The surface in question combines strands and loops, with leucines and tyrosines lying among polar and charged side chains. It belongs to a fucolectin tachylectin-4 pentraxin-1 domain-containing protein from Pinctada imbricata, and the design meant to cover it is an 84-residue minibinder.

The target sequence, possibly a single domain of the protein: MFETYYHTHLGNMSNLAYKKLTLQSSTFQNKRGRILSSDKAVDGINITNNEVHSCASTMEEARPYWYVDLGQEYCLKYVEIANRGDCCAQRLHDVEVTVAGHYKDFKKLCGFFKGPGTAGQIVVLNCPLKTKGRYVKIQIVDGIENFLTLCEVRVIGK

The starting binder: MKRKAVKITEEELKELKEGLKKGEIELLVYDKDGKLYIVKRKKNGEKPKYPKLKKDDDLVVINKKVESDEEAERIFDFLNIKVK

In silico complex, binder last:
């Protein structure tokens, strides 16, 4: 009796960003010493109350950014951003999400969120069909000094 | 957007690579002058004391054990760590 082998379907989509290496343009540390480091956006904890669980946040600066190294090239479908829910939700606006094969060259647009964000909003940005990349960058691009605060980022693809 | 290059000696690079592969490194702290500081994981699983950051300092949390020299070298490229 021969065992029939079935190939597992490799089209299963997942969150490619989970616990991947991240960087941001600066890191906010509050007066109590809590550090809103970039890894807080990929720790898999979808709590948007920053007082309950720390989000990732930059300092106030022009064109703040955050990016993730997915570790290899993937086919990317969409990006989800969990916006801050305990205050300051309107800071999330004019957000450009770009994709790159190399961290120095973010040329491919996945999506743009005009905003402003609402409290605890889950922003979904669909990448164009056949978008491939290893790095995903999220940046506020209007040139006005601001904080980029990301409570969770999911990058969905295969 | 370019991270300022961090220049370290060849011996420091070797030590950093081995620490990453052994899972001993909790975070890398970048000061505004391009200097790198390493904070090691505690063996008991408690979080180490995180440094107080100055303006324009940053940190990267190493949230995984690095599996190979090739992966470590990709991390060095990602973080703009170079041999001086």
């Amino acid at each position: 009796m021969f065992e029939t082998y079935y190939h597992t379907h490799l089209g299963n989509m997942s969150n490619l960003a989970y616990k991947k290496l991240t960087l941001q343009s600066s890191t906010f540390q509050n007066k109590r010493g809590r550090i809103l480091s970039s890894d807080k956006a990929v720790d898999g904890i979808n709590i948007t109350n920053n007082e309950v669980h720390s989000c990732a946040s930059t300092m106030e600066e022009a064109r703040p950014y955050w990016y993730v190294d997915l570790g290899q090239e993937y086919c990317l479908k969409y990006v989800e951003i969990a916006n801050r829910g305990d205050c300051c939700a309107q800071r999330l606006h004019d957000v450009e999400v770009t994709v790159a094969g190399h961290y120095k060259d973010f040329k491919k647009l996945c999506g743009f969120f005009k905003g402003p964000g609402t409290a605890g909003q889950i922003v979904v940005l669909n990448c164009p069909l056949k978008t491939k990349g290893r790095y995903v960058k999220i940046q506020i691009v209007d040139g006005i000094e601001n904080f980029l605060t990301l409570c969770e980022v999911r990058v969905i693809g295969k | 957007m370019k991270r300022k290059a961090v220049k370290i000696t060849e011996e420091e690079l070797k030590e950093l690579k081995e620490g990453l592969k052994k899972g001993e490194i909790e975070l890398l702290v970048y000061d505004k002058d391009g200097k790198l500081y390493i904070v090691k994981r505690k063996k008991n699983g408690e979080k180490p004391k995180y440094p107080k950051l100055k303006k324009d300092d940053d940190l990267v949390v190493i949230n995984k054990k690095v599996e190979s020299d090739e992966e470590a070298e990709r991390i060095f490229d990602f973080l703009n760590i170079k041999v001086k």

Every structure and verdict here reflects a prediction model's view of the interface rather than an experiment. Each candidate changes the binder and is compared with the parent sequence, the best design up to that point.

## Candidate 1: Arg3→Lys

Problem: What does Arg3→Lys, a swap of positive side chains in a loop, do?

Solution: It is predicted to be neutral, and the parent sequence stays. Neither version has a reliable placement on the target, so there are no contacts to compare.

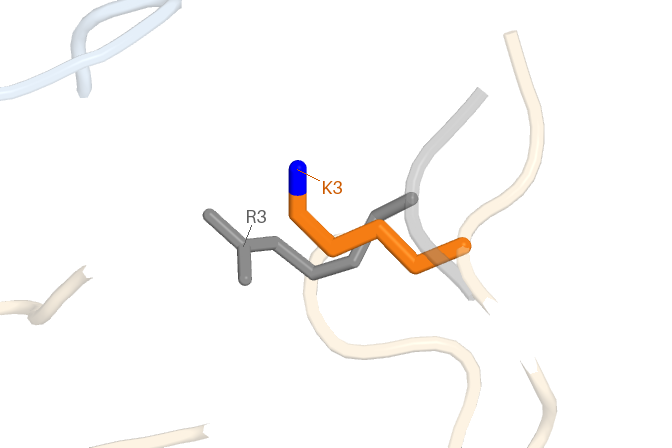
Arg3→Lys, with the old binder overlaid on the new pose, the old side chain gray and the new orange; target residues, otherwise blue, are too distant to appear. Dashes in these pictures mark polar contacts in a single prediction; some don't hold up in repeat predictions, and the text doesn't count them.

## Candidate 2: Asp77→Asn

Problem: How does the second helix respond to Asp77→Asn, which keeps the shape but drops the charge?

Solution: The change is computed to be unfavorable. Both poses are uncertain, leaving the cause open.

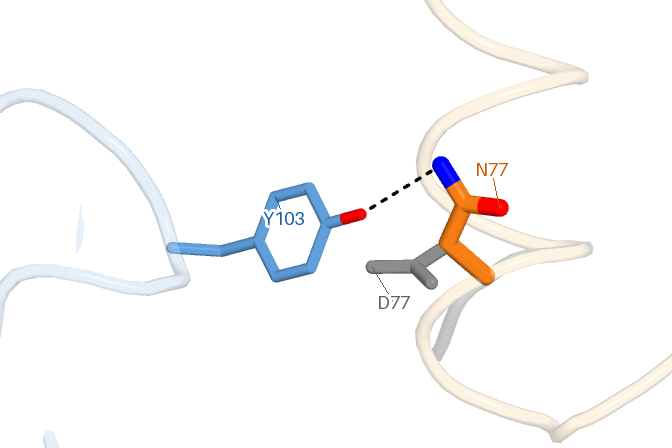
Asp77→Asn beside target Tyr103, with the old binder overlaid on the new pose.

## Candidate 3: Leu53→Ile

Problem: Does Leu53→Ile, which moves a loop side chain's branch nearer the backbone, matter?

Solution: This candidate is inferior by the score. Neither design docks convincingly, so contacts cannot say why.

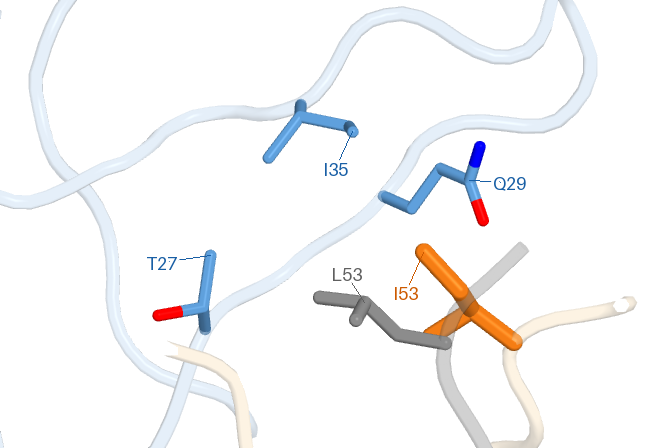
Leu53→Ile with target Thr27, Gln29 and Ile35.

## Candidate 4: Tyr50→Phe and Val60→Tyr

Problem: What if Tyr50→Phe removes a loop hydroxyl while Val60→Tyr adds a ring to the fourth strand?

Solution: The pair is predicted to be deleterious. There is still no dependable pose, and the two effects cannot be separated.

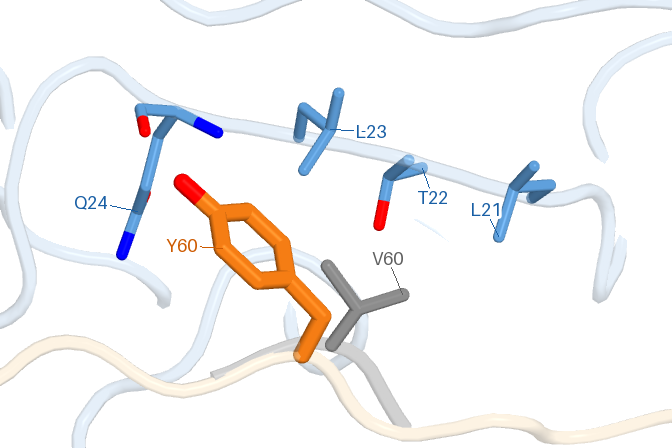
Val60→Tyr with target Leu21, Thr22, Leu23 and Gln24.

## Candidate 5: Asp77→Ser

Problem: How does a small polar residue fare in the second helix, through Asp77→Ser?

Solution: Serine is predicted to be damaging. Like asparagine it removes a negative charge, which may matter, though the uncertain poses identify no partner for that charge.

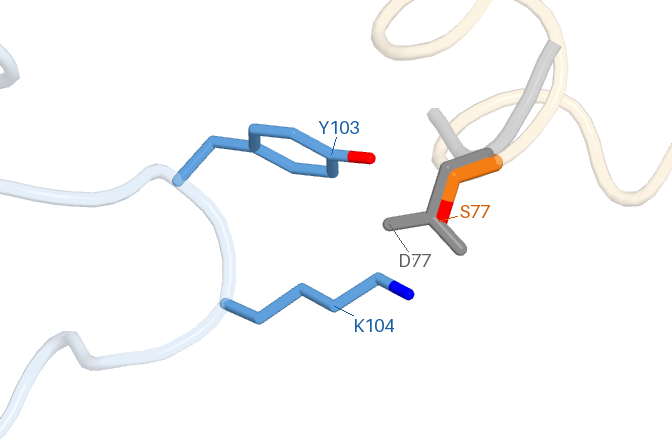
Asp77→Ser with target Tyr103 and Lys104, the old binder overlaid on the new pose.

## Candidate 6: Val6→Ile and Asp58→Lys

Problem: What follows from Val6→Ile in the first strand and the charge reversal Asp58→Lys in the fourth?

Solution: Together they are predicted to be highly advantageous, and both enter the parent sequence. The binder now has a credible pose, in which its Lys58 lies against target Leu23 and hydrogen-bonds to target Tyr65. Lysine's hydrocarbon stem and terminal amine plausibly suit that pairing. Binder Ile6 makes no consistent contact, but neither change is tested alone, so the credit belongs to the pair.

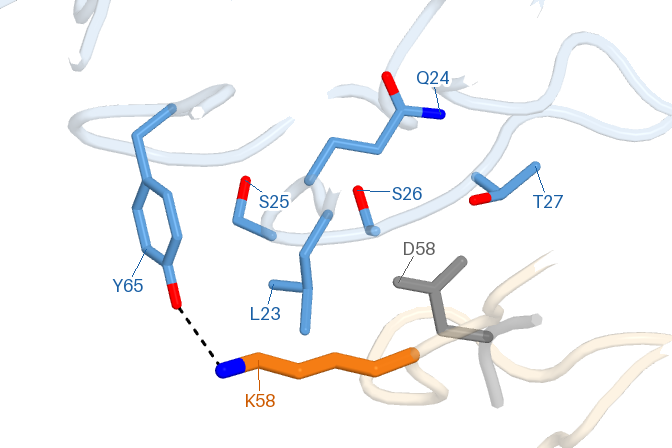
Asp58→Lys with target Leu23, Gln24, Ser25, Ser26, Thr27 and Tyr65.

## Candidate 7: Leu53→Thr and Lys58→Asn

Problem: What do shorter, polar side chains do, with Leu53→Thr in the loop and Lys58→Asn in the fourth strand?

Solution: The combination is computed to be unfavorable. Binder Leu53 rests against target Thr27, Gln29 and Ile35, with a backbone hydrogen bond to Gln29; threonine offers only a hydrogen bond to Gln29. Binder Asn58 meets target Ser26 instead of Leu23 and Tyr65. The pose shifts, and binder Leu59 gains backbone hydrogen bonding with target Thr27, which apparently cannot repay the lost nonpolar contact.

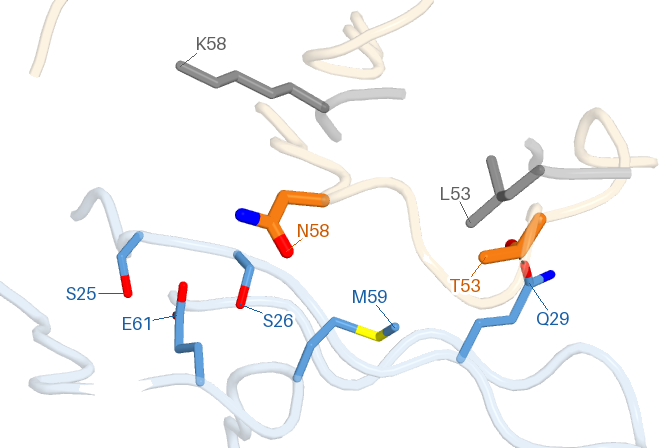
Leu53→Thr and Lys58→Asn with target Ser25, Ser26, Gln29, Met59 and Glu61, the old binder overlaid on the new pose.

## Candidate 8: Leu27→Met

Problem: Does Leu27→Met, which puts a more flexible side chain in the second strand, make a difference?

Solution: It is far superior by the score and is carried forward. Neither residue touches the target consistently, so contacts do not explain the gain. An effect on the binder's own packing is one possibility.

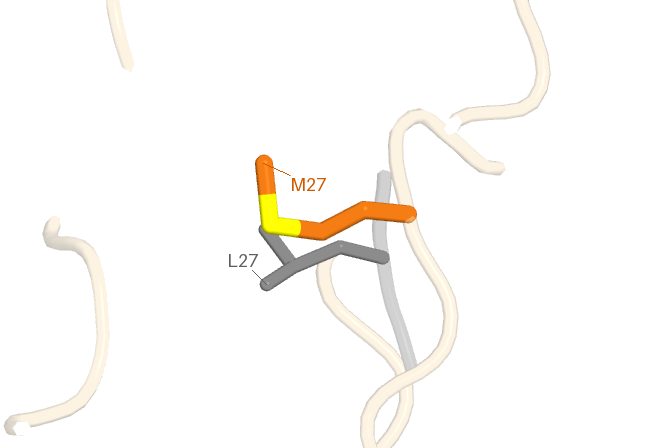
Leu27→Met, with no target residue near enough to draw.

## Candidate 9: Phe78→Ala and Asn80→Leu

Problem: What happens with Phe78→Ala in the second helix and Asn80→Leu in the following loop?

Solution: The pair is predicted to be severely damaging. Binder Phe78 covers target Leu21, Thr22, Leu23, Tyr67 and Asp69, whereas alanine only grazes Leu23 and Tyr67. Binder position 80 also loses a faint contact with target Tyr103. Stripping a ring from a largely hydrophobic patch is a likely cost, although this candidate does not isolate it.

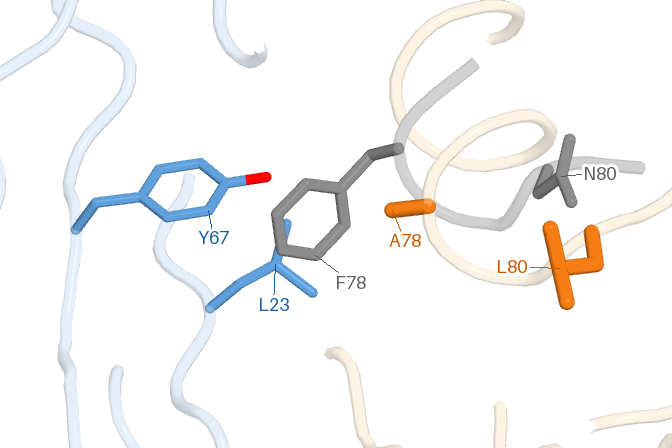
Phe78→Ala and Asn80→Leu with target Leu23 and Tyr67, the old binder overlaid on the new pose.

## Candidate 10: Asn80→Gly

Problem: What about removing that loop side chain alone, with Asn80→Gly?

Solution: Glycine is predicted to be deleterious. The light touch on target Tyr103 disappears, although binder Asp77 picks up that tyrosine. Binder Lys58 loses a hydrogen bond to the backbone of target Ser25, and binder Arg74 approaches the similarly positive target Arg134. A looser loop may be unsettling the wider interface.

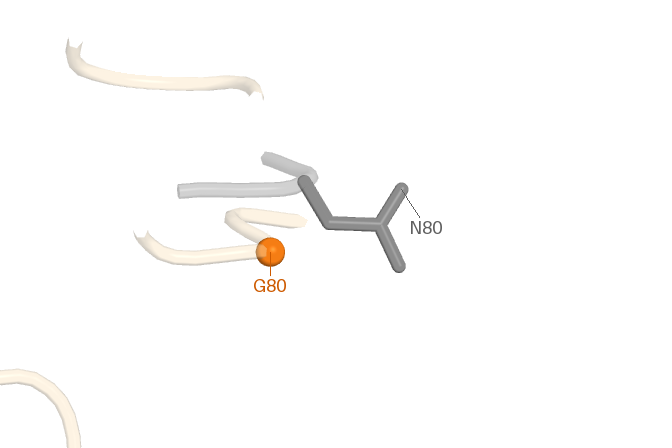
Asn80→Gly, with the old binder overlaid on the new pose and no target residue in range.

## Candidate 11: Leu53→Tyr

Problem: How does an aromatic ring fare in the loop, through Leu53→Tyr?

Solution: The result is computed to be strongly unfavorable. The backbone hydrogen bond to target Gln29 survives, but packing against target Thr27 and Ile35 is lost. Since the isoleucine and threonine candidates also fall short, the site seems to prefer leucine's particular shape over size or hydrophobicity alone.

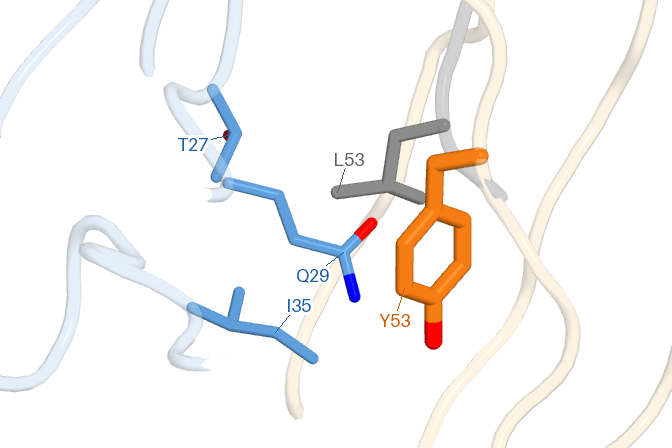
Leu53→Tyr with target Thr27, Gln29 and Ile35.

## Candidate 12: Val61→Asp

Problem: What does a negative charge do on the fourth strand, with Val61→Asp?

Solution: This candidate is far inferior by the score. Binder Val61 sits against target Asp39, so aspartate brings two acids together. It gains a hydrogen bond to target Ser37, but repulsion probably outweighs that.

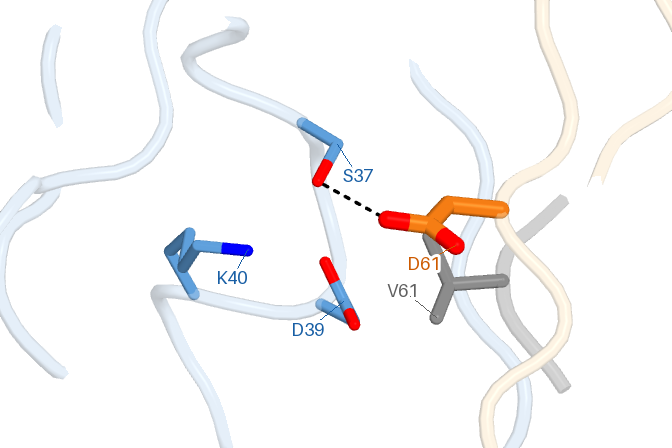
Val61→Asp with target Ser37, Asp39 and Lys40.

## Candidate 13: Pro51→Ala

Problem: What comes of freeing the loop backbone with Pro51→Ala?

Solution: Alanine is predicted to be highly deleterious. Both residues make a backbone hydrogen bond to target Gln29, so the local contacts offer no explanation. Proline may hold the loop in a shape that presents binder Leu53 to the target.

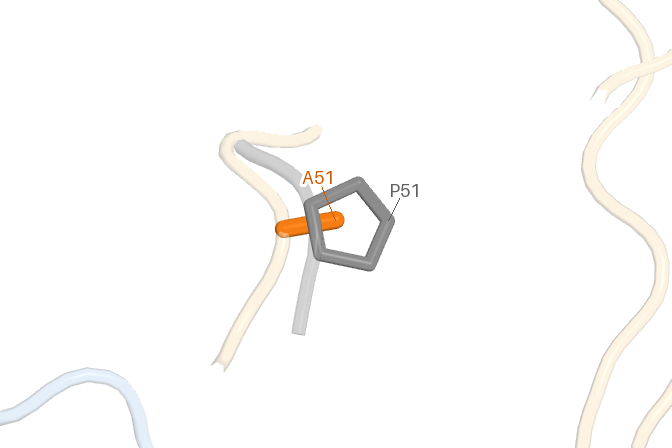
Pro51→Ala, with no target residue close enough to show.

## Candidate 14: Asp57→Arg

Problem: How does the charge reversal Asp57→Arg play out, just before the fourth strand?

Solution: It is computed to be unfavorable. Aspartate brushes target Ser25 and Ser26, while arginine finds no lasting partner. Binder Pro51 also loses its backbone hydrogen bond to target Gln29, suggesting a disturbed loop.

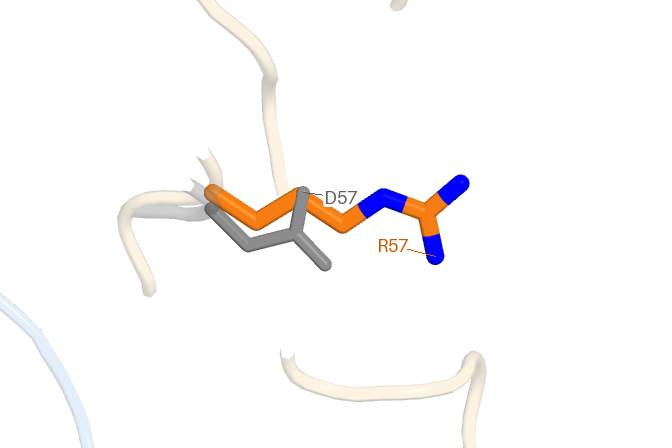
Asp57→Arg, with no target residue within drawing distance.

## Candidate 15: Arg74→Met

Problem: What if Arg74→Met replaces a charge on the second helix with a nonpolar chain?

Solution: The change is predicted to be beneficial and joins the parent sequence. Arginine has no stable contact, whereas methionine settles among target Leu21, Leu23, Tyr67, Asp69, Tyr103 and Tyr135. Covering those leucines and rings with a pliable, uncharged side chain likely explains the gain.

The pose also moves. Binder Val60 now meets target Leu23, and binder Asn63 hydrogen-bonds to the backbone of target Lys20, while binder Lys58 lets go of target Leu23 and Ser25.

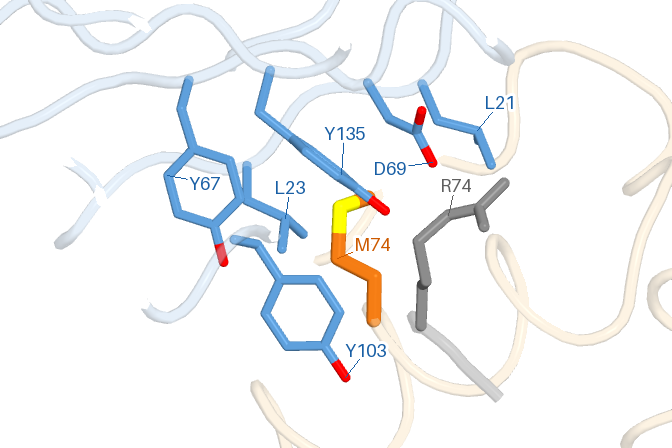
Arg74→Met with target Leu21, Leu23, Tyr67, Asp69, Tyr103 and Tyr135, the old binder overlaid on the new pose.

## Candidate 16: Phe78→Ser

Problem: With methionine one helical turn away, what does Phe78→Ser do?

Solution: Serine is inferior by the score. Phenylalanine now lies against target Leu23 and Gln24, and serine reaches only Leu23. As the earlier alanine candidate suggests, bulk seems useful here.

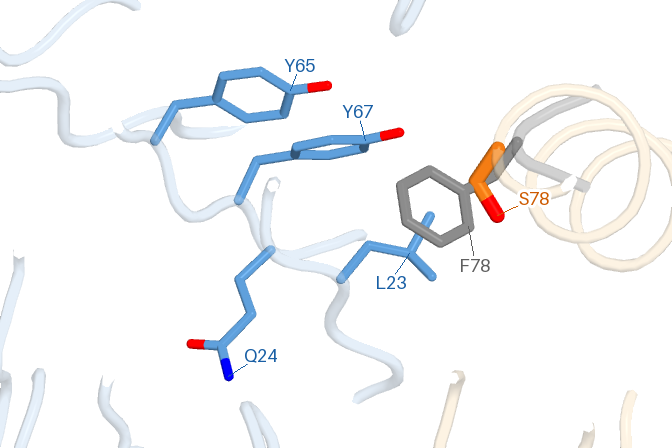
Phe78→Ser with target Leu23, Gln24, Tyr65 and Tyr67.

## Candidate 17: Ser68→Thr and Asp77→Leu

Problem: What results from Ser68→Thr in a loop plus Asp77→Leu in the second helix?

Solution: The pair is predicted to be damaging. Binder Asp77 hydrogen-bonds to target Tyr103 and forms a salt bridge with target Lys104; leucine still leans on Tyr103 but can make neither bond. Binder position 68 loses a slight contact with target Arg134. The effects are not separated, but a need for the acid would also fit the asparagine and serine results at position 77.

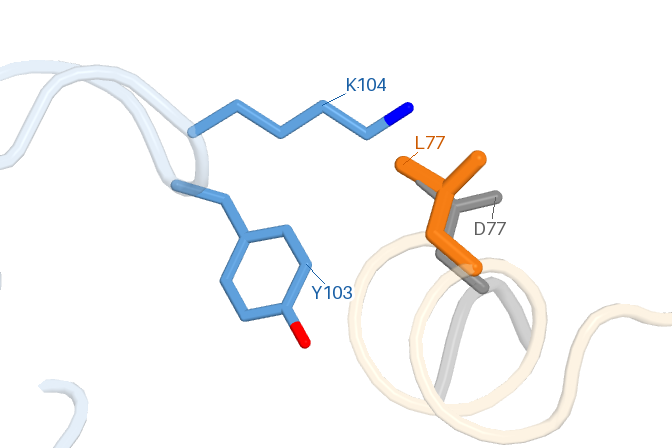
Asp77→Leu with target Tyr103 and Lys104.

## What the target wants

The best design overall is candidate 15, which carries Val6→Ile, Leu27→Met, Asp58→Lys and Arg74→Met. It is far superior to the start by the score, and its interface is predicted with confidence.

Its sequence: MKRKAIKITEEELKELKEGLKKGEIEMLVYDKDGKLYIVKRKKNGEKPKYPKLKKDDKLVVINKKVESDEEAEMIFDFLNIKVK

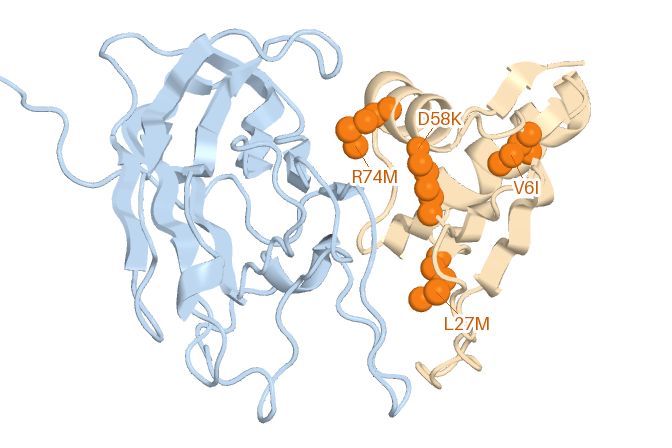
The final complex, with the target pale blue, the binder pale orange and side chains that differ from the start as orange spheres.

The predictions favor a helix that presents nonpolar side chains to the patch around target Leu21 and Leu23: flexible Met74, flanked by Ile75 and bulky Phe78. Beside them, they favor an acid at binder position 77, paired with target Tyr103 and Lys104.

Along the binder's fourth strand, aliphatic side chains carry the modelled contact, with Leu59 on target Thr27, Val60 on target Leu23, and Val61 on target Ser37 and Asp39. In the preceding loop, the predictions prefer binder Pro51 and Leu53, the leucine fitting against target Thr27, Gln29 and Ile35. Binder Met27 and the Ile6 and Lys58 pair are also favored, although the final contacts do not show why.

The predictions argue against placing an acid opposite target Asp39, shrinking binder Phe78, neutralizing binder Asp77, or reshaping binder Pro51 and Leu53. Even binder Asp57 and Asn80, whose contacts are faint when tested, are preferred to the replacements tried.